# Tuning a minibinder against an archaeal Roadblock/LAMTOR2 domain

The target is a Roadblock/LAMTOR2 domain-containing protein from Archaea.

Target sequence: MVEYLALEEVLDEIRSIPSVYEVTVVSRSGMHIAGDAPKGVHLETFVAMSAILLGAAETATGELKDKLQYVAIELTRGRMMLVSAGARALLVLTASKDVPTQDLAAKAKDFASKIAEKI

Starting binder: NELELVENIVRHRRLSDEQIEELRQIAANLARELERLAAELAEEAEEEDDEEESESIRDVVRRVRANAQRFADGASALEIVRERQRRRRRNQ

A model of the two together, with the target as the first chain:
């Protein structure tokens, strides 16, 4: 059962971070759960491709005997970050490059854990 | 389970039958393409003489198939929810 009210409270907390532009919660089956896709993208393909990206990263790194922490994508004017949010979801962020990747990732991982509890 | 999650999403977002079918097609297509890749890799693993390399390829196959199954479960759940939504409208 998805606790949408509690989930939106977590998303509001993420949105309050100055460097964060958009936050999206996506199911592992590629469907939008909550939050906003970046402006100018088609929501349904953005979330489906995000689920593919995280799954591909997990597959590509699976033999390394290590644990995938996050996927960071550096763009010319920003950054995109994908983090597992439990077995059924992932968290997708778009953000400025003003914050070090490690600092953003630490926050993203903490929020993803809270999100996993609500789904 | 995936059905419960998908039902929650569909109701929360108030998705129409057409939107549900579009999502089902996306998920089903992704599952199909991933399984096609897995089958090609499985064929390579069978042809590989090196046992370590063959097992490495099979591990990738298992991971790709796990991803394919996530999308397949989503597509199946969407079909069930679409039928439930149609049934509710017939009963109104």
């Amino acid at each position: 059962m998805v606790e949408y009210l509690a989930l939106e409270e977590v998303l509001d907390e993420i949105r309050s971070i100055p460097s964060v532009y958009e936050v999206t919660v996506v199911s592992r089956s590629g469907m939008h759960i909550a939050g906003d896709a970046p402006k100018g993208v088609h929501l349904e393909t953005f979330v489906a491709m995000s689920a593919i990206l995280l799954g591909a990263a997990e597959t590509a790194t699976g033999e390394l005997k290590d644990k995938l922490q996050y996927v960071a994508i550096e763009l010319t004017r920003g950054r995109m970050m994908l983090v597992s949010a439990g077995a059924r979801a992932l968290l997708v962020l778009t953000a400025s490059k003003d914050v070090p990747t490690q600092d953003l990732a630490a926050k993203a991982k903490d929020f993803a854990s809270k999100i996993a509890e609500k789904i | 389970n995936e059905l419960e999650l998908v039902e929650n999403i569909v109701r929360h977002r108030r998705l129409s039958d057409e939107q549900i079918e579009e999502l089902r097609q996306i998920a089903a297509n992704l599952a199909r393409e991933l399984e096609r890749l897995a089958a090609e890799l499985a064929e390579e693993a069978e042809e590989e003489d090196d046992e370590e390399e063959s097992e490495s390829i099979r591990d990738v196959v298992r991971r790709v198939r796990a991803n394919a199954q996530r999308f397949a479960d989503g597509a199946s759940a969407l079909e069930i929810v679409r039928e439930r939504q149609r049934r509710r409208r017939r009963n109104q």

All structures and binding effects here are computed rather than measured, so they may be mistaken.

## The binder's N-terminus and its three helices

What does N1W/V64Y do, placing aromatic rings at the binder's N-terminus and in helix 3? The predicted effect is negative, so the starting design remains the running best. W1 keeps the backbone hydrogen bond that N1 makes to target R88, a bond needing no particular side chain. Y64 packs against target T59, which valine only grazes, but binder R70 loses its packing on target R28.

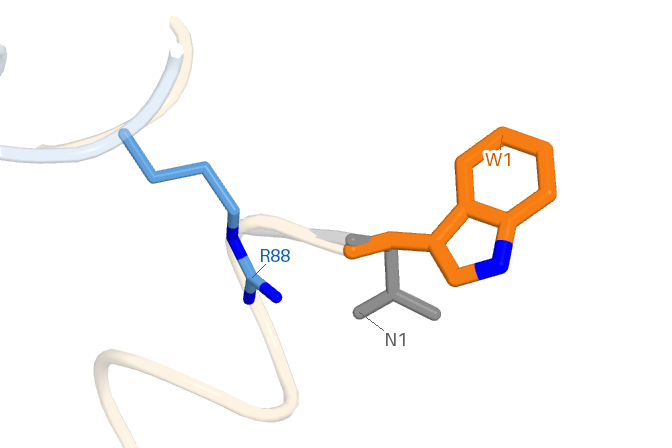
N1W beside target R88, with the old side chain in gray, the new one in orange and the target in blue. In every panel, a dashed line is a polar contact in that particular model; a bond that most other predictions lack is treated as absent in the text.

How does I9V/L30F fare, with a smaller side chain in helix 1 and a larger one in helix 2? This mutant is predicted to bind worse. V9 still touches target M31 and I33, while F30 adds target A48 to leucine's partners, M49 and I52. Binder F71 loses contact with target A51, so the new ring may disturb neighboring packing.

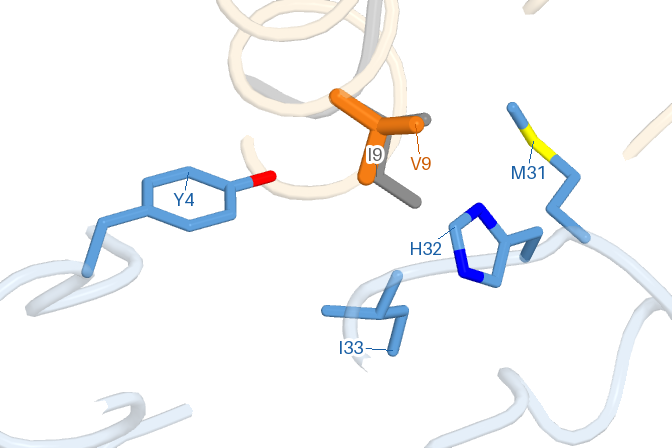
I9V with target Y4, M31, H32 and I33.

What if both helices are trimmed, by H12A/L30V? The predicted effect is negative. A12 still meets target Y4, but V30 holds only target I52 and gives up M49, and binder N8 stops packing against target M1. The shorter side chains probably cover less of the surface.

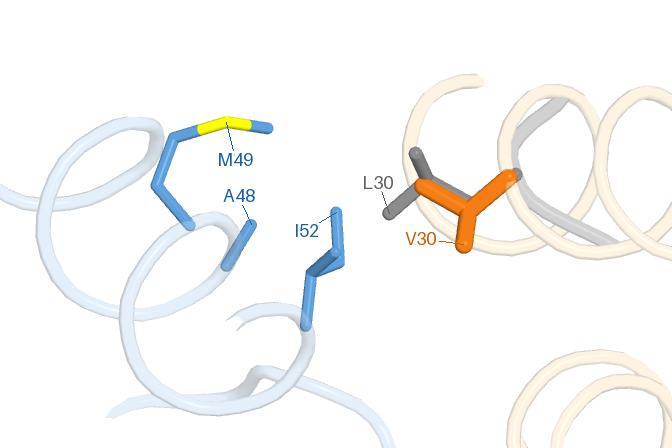
L30V with target A48, M49 and I52.

What comes of putting two threonines into helix 1 with E4T/I9T? Predicted binding is far worse, and no reliable pose emerges. In the running best, E4 hydrogen-bonds to the backbone of target M1, and I9 lies against target M31 and I33. A hydroxyl may suit that nonpolar patch poorly, though neither substitution is tested alone.

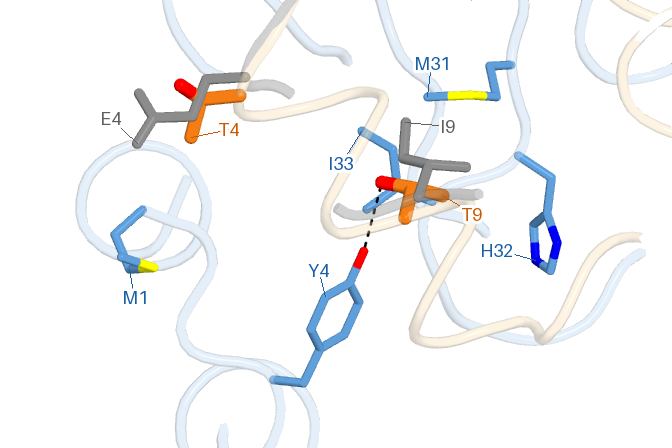
I9T and E4T with target M1, Y4, M31, H32 and I33.

And leucines at the same positions, E4L/I9L? The mutant is predicted to bind worse. L4 packs against target M1 in place of the hydrogen bond, and L9 keeps target M31 but loses I33, suggesting that shape matters as well as hydrophobicity. Target R88 exchanges its bond with binder N1 for a salt bridge with binder E2.

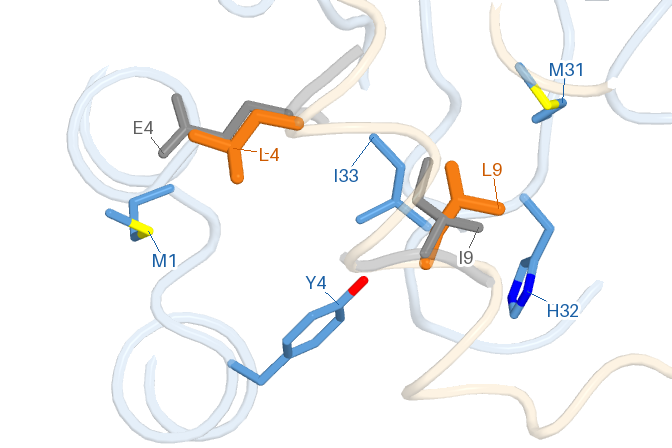
I9L and E4L with target M1, Y4, M31, H32 and I33.

## Helix 3, from target M31 to E63

How does the binder respond to F71E/L78G in helix 3? The predicted effect is strongly negative, and the binder can no longer be placed with confidence. Beforehand, F71 rests on target S29, A51 and I52, and L78 on target M31. A carboxylate is costly to bury, while glycine offers no side chain and tends to loosen helices, so either could be responsible.

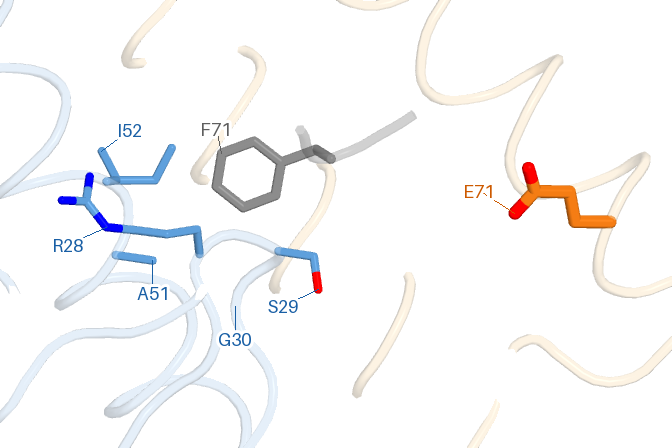
F71E, laid onto the earlier design's pose, with target R28, S29, G30, A51 and I52.

What about A27T/D59N, in helices 2 and 3? This mutant is predicted to bind better and becomes the running best. Binder D59 holds a negative charge near target E63, whereas neutral N59 packs against that glutamate and hydrogen-bonds to it. Relief of repulsion is a plausible reason, although A27T comes along too, skimming target S29 just as alanine does. The gain comes despite binder I9 losing contact with target M31.

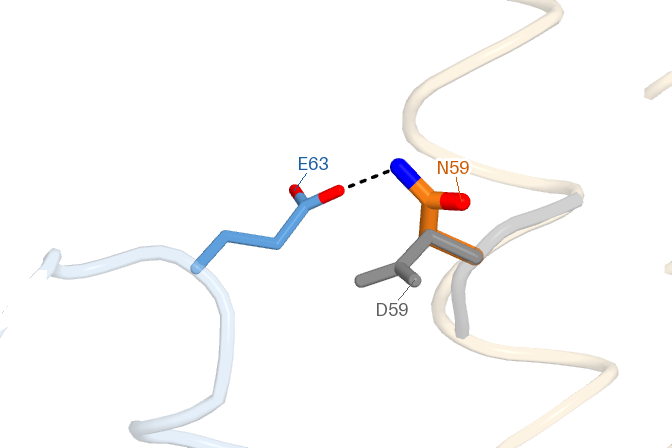
D59N beside target E63.

## Helix 1, the target's N-terminus and the M31 loop

What happens when E4Q/R13Q neutralizes two charges in helix 1? The predicted effect is negative. Binder R13 forms a salt bridge with target E44, which Q13 replaces with hydrogen bonding to target H32. Q4 hardly reaches target M1, losing E4's packing and backbone bond, and binder N59 loses its hydrogen bond to target E63. The new bonds and a restored contact between binder I9 and target M31 apparently fail to compensate.

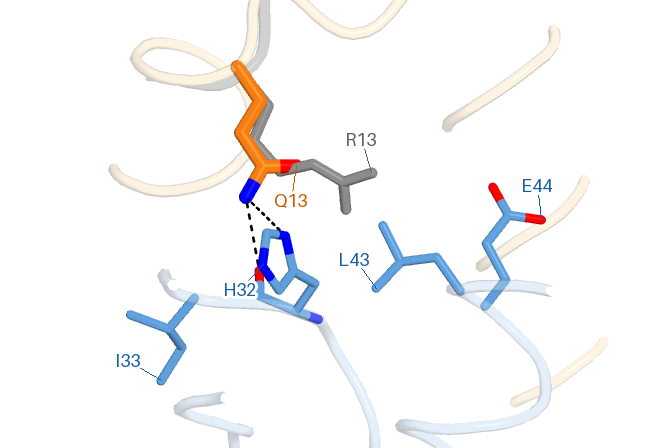
R13Q with target H32, I33, L43 and E44.

How does N1L/L5Y, at the beginning of the binder, turn out? It is predicted to bind far worse, with no dependable model of the complex. In the running best, N1 lightly touches target R88, and L5 sits at the fringe of target V2, S27, I33, R88 and I119. Tyrosine may be too large for that space, but without a pose this is a guess.

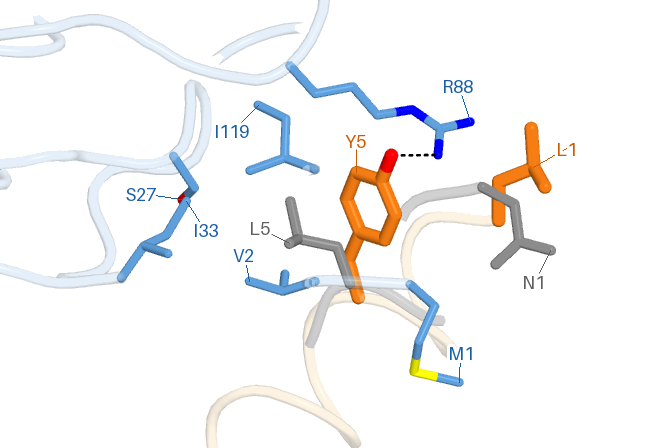
L5Y and N1L with target M1, V2, S27, I33, R88 and I119.

What is the effect of V6I/L34A, in helices 1 and 2? The prediction is negative. I6 lies against target M31 as valine does, while A34 gives up leucine's faint contact with target I52. Binder L23 gains target M31, and binder L30 loses target M49. Removing L34 may take away support for helix 2.

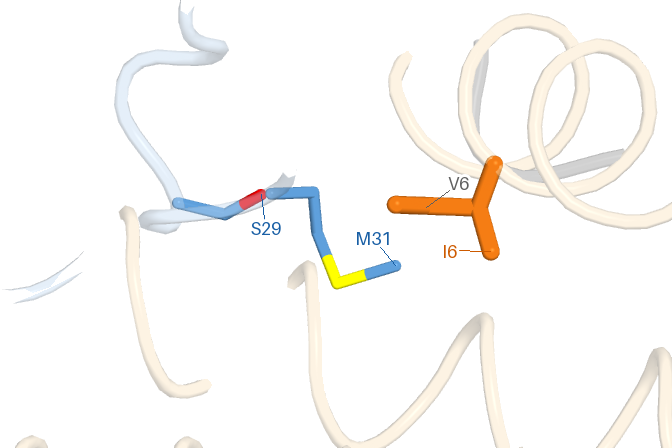
V6I with target S29 and M31.

## Around target T59 and the R28 loop

Where does R63G/N67Q, in the middle of helix 3, lead? The predicted effect is positive, and both substitutions carry forward. G63 only brushes target T59, giving up arginine's packing on target T59 and G62 and its bond to the G62 backbone. Q67 leaves asparagine's partners, target G55 and T59, to hydrogen-bond with the backbone of target R28. Binder F71 gains target G30, while binder R70 loses its salt bridge with target E58. With so much lost, the contacts do not readily explain the gain.

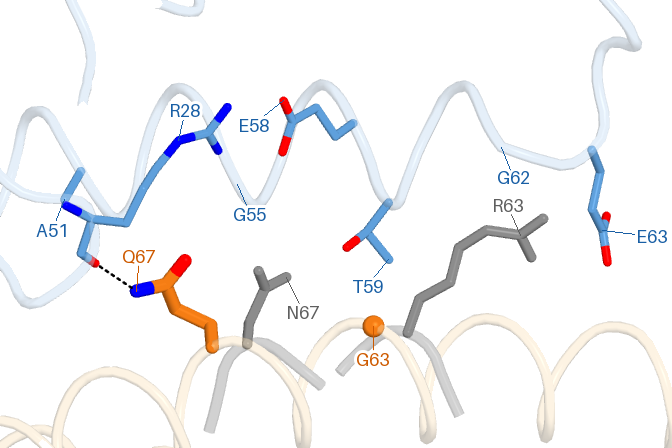
N67Q and R63G with target R28, A51, G55, E58, T59, G62 and E63.

What does N8S/V60I bring to helices 1 and 3? It is predicted to bind better and takes over as the running best. S8 keeps asparagine's packing on target V2, but neither the bond to that residue's backbone nor the contact with target M1. I60 settles against target T59, which valine scarcely reaches. Its extra carbon may help cover the threonine's methyl group, though the two substitutions cannot be separated.

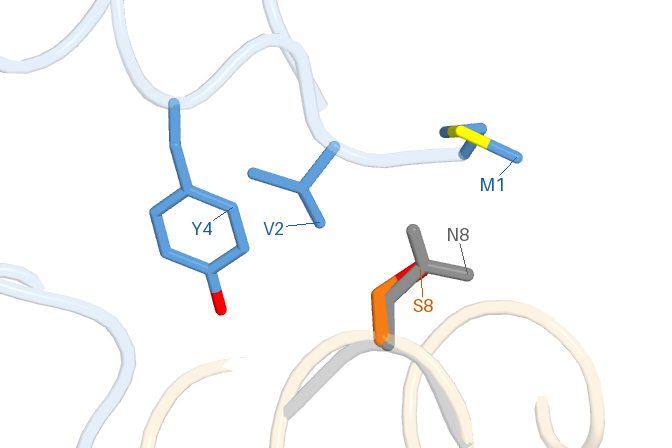
N8S with target M1, V2 and Y4.

How does helix 3 take S56T/G74N? The predicted effect is negative. N74 packs against target S29 and M31, where glycine makes little contact, but T56 loses serine's hydrogen bond to target E63. Also gone are binder E4's bond to target M1, binder I60's packing on target T59 and binder F71's on target G30. The added bulk may shift how the binder sits.

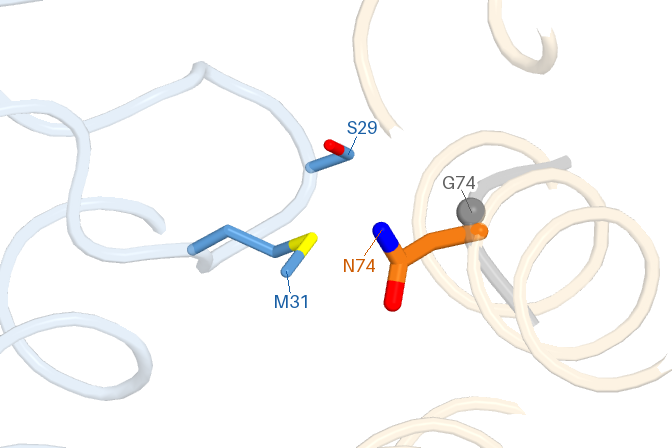
G74N with target S29 and M31.

What follows from I26M/R70D, a longer side chain in helix 2 and a charge reversal in helix 3? Predicted binding is better, making this the running best. M26 packs against target E44 and T45, where isoleucine only grazes E44. D70 keeps the contact with target R28 while removing a pairing of two positive charges. Both changes could help. Meanwhile, binder Q67 moves its hydrogen bond from the backbone of target R28 to that of A51, and binder E4 lets go of target M1.

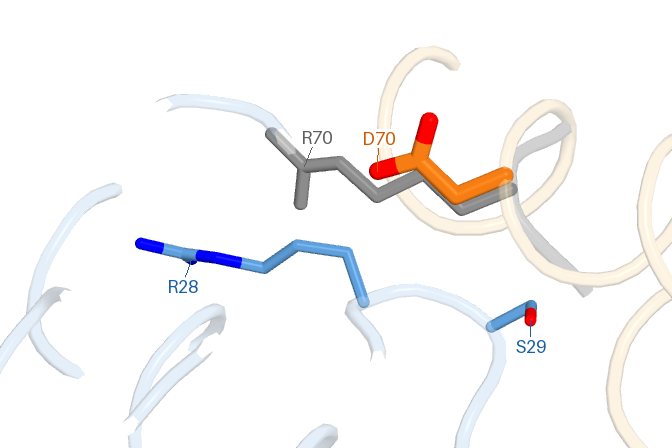
R70D with target R28 and S29.

## The target's M31 and A51 patches and the binder's outer surface

What if S8H/L78F introduces rings into helices 1 and 3? The mutant is predicted to bind far worse. H8 touches target M1 in addition to serine's partner V2, and F78 rests on target M31 as leucine does. These contacts do not account for so large a drop.

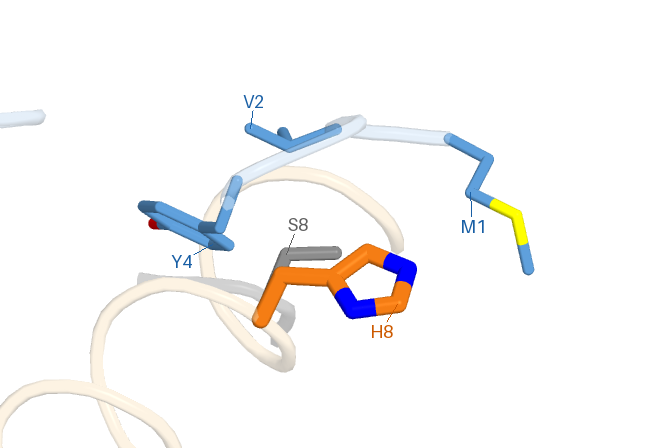
S8H with target M1, V2 and Y4.

How does A42E/Q67N fare, adding a charge to helix 2 and restoring the starting asparagine in helix 3? The predicted effect is negative. Binder position 42 has no lasting target contact either way. N67 loses the bond to the backbone of target A51 and merely skims A51, I52, G55 and A56, without recovering its original hydrogen bonds. Glutamine's reach seems useful in this setting, even though the mutant regains packing of binder E4 on target M1 and binder F71 on target A51.

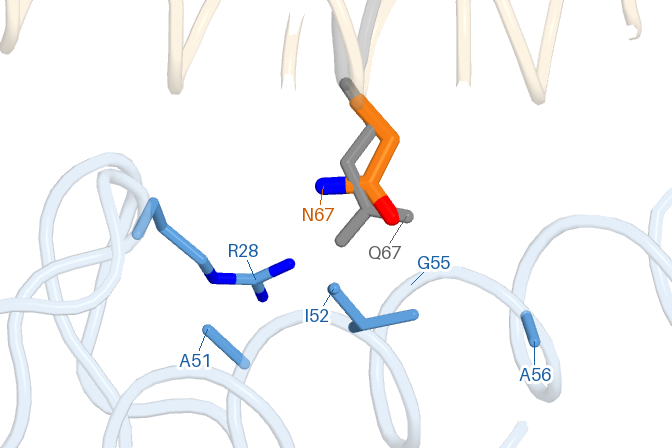
Q67N with target R28, A51, I52, G55 and A56.

What about E44Q/R90G, changing the binder's own E44 in helix 2 and the far end of helix 3? The predicted effect is about neutral, and the running best stays. Neither position touches the target consistently, before or after, which fits the lack of change.

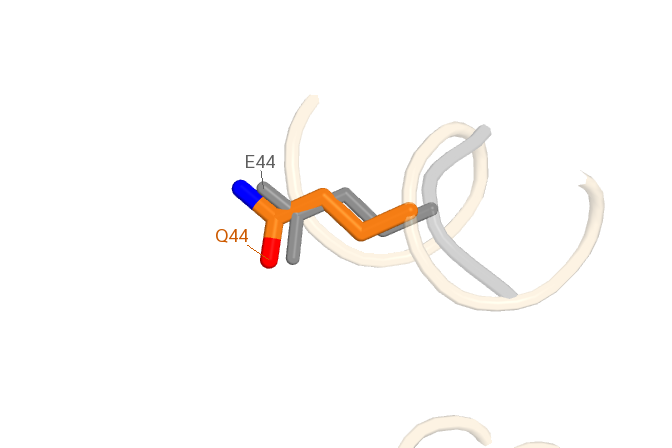
Binder substitution E44Q, with no target residue near enough to draw.

What does I9Y/S56N do in helices 1 and 3? Its predicted effect is strongly negative. Y9 lies on target M31 and H32 instead of I33, and N56 touches target E63 without serine's hydrogen bond. Binder R13 trades its salt bridge with target E44 for a bond to target H32, and binder F71 loses target G30. The bulky tyrosine may displace its neighbors, although S56N could share the blame.

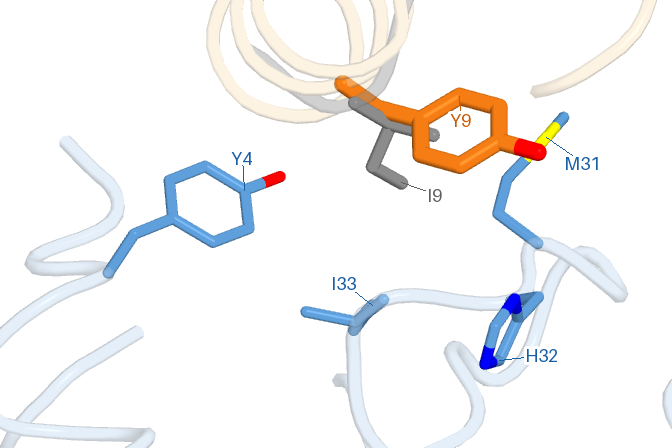
I9Y with target Y4, M31, H32 and I33.

## The whole interface

The best design overall carries N8S/I26M/A27T/D59N/V60I/R63G/N67Q/R70D. It is predicted to bind far better than the start, and its interface is modeled with confidence.

Final sequence: NELELVESIVRHRRLSDEQIEELRQMTANLARELERLAAELAEEAEEEDDEEESESIRNIVRGVRAQAQDFADGASALEIVRERQRRRRRNQ

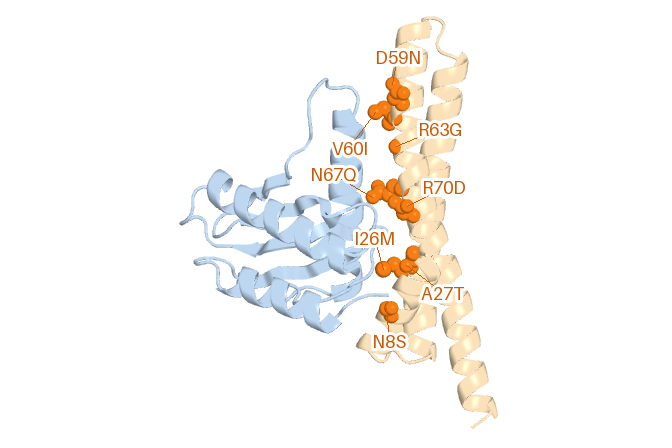
The final complex, with the target in pale blue, the binder in pale orange and side chains that differ from the start as orange spheres.

The predictions favor a nonpolar center of well-fitted side chains: binder F71 on target S29, G30 and I52, binder L30 on target I52, binder V6 and L78 on target M31, and binder I9 on target I33. Binder L23 and M26 extend this cover to target E44, with M26 also reaching T45, and binder I60 meets target T59. Along helix 1, L5, S8 and H12 rest on target I119, V2 and Y4, respectively.

Around that center, they favor compatible charges and polar groups of suitable reach. These are binder R13 opposite target E44, an acidic binder D70 beside target R28, and neutral binder S56 and N59 near target E63. Binder E2 hydrogen-bonds to target S29, and binder Q67 to the backbone of target A51.

Because the substitutions come in pairs, advice on any single position is an inference. With that caution, the predictions favor avoiding like charges beside target R28 and E63, large rings at binder positions 5, 8, 9 and 78, and replacements for binder I9, L30, S56 or F71.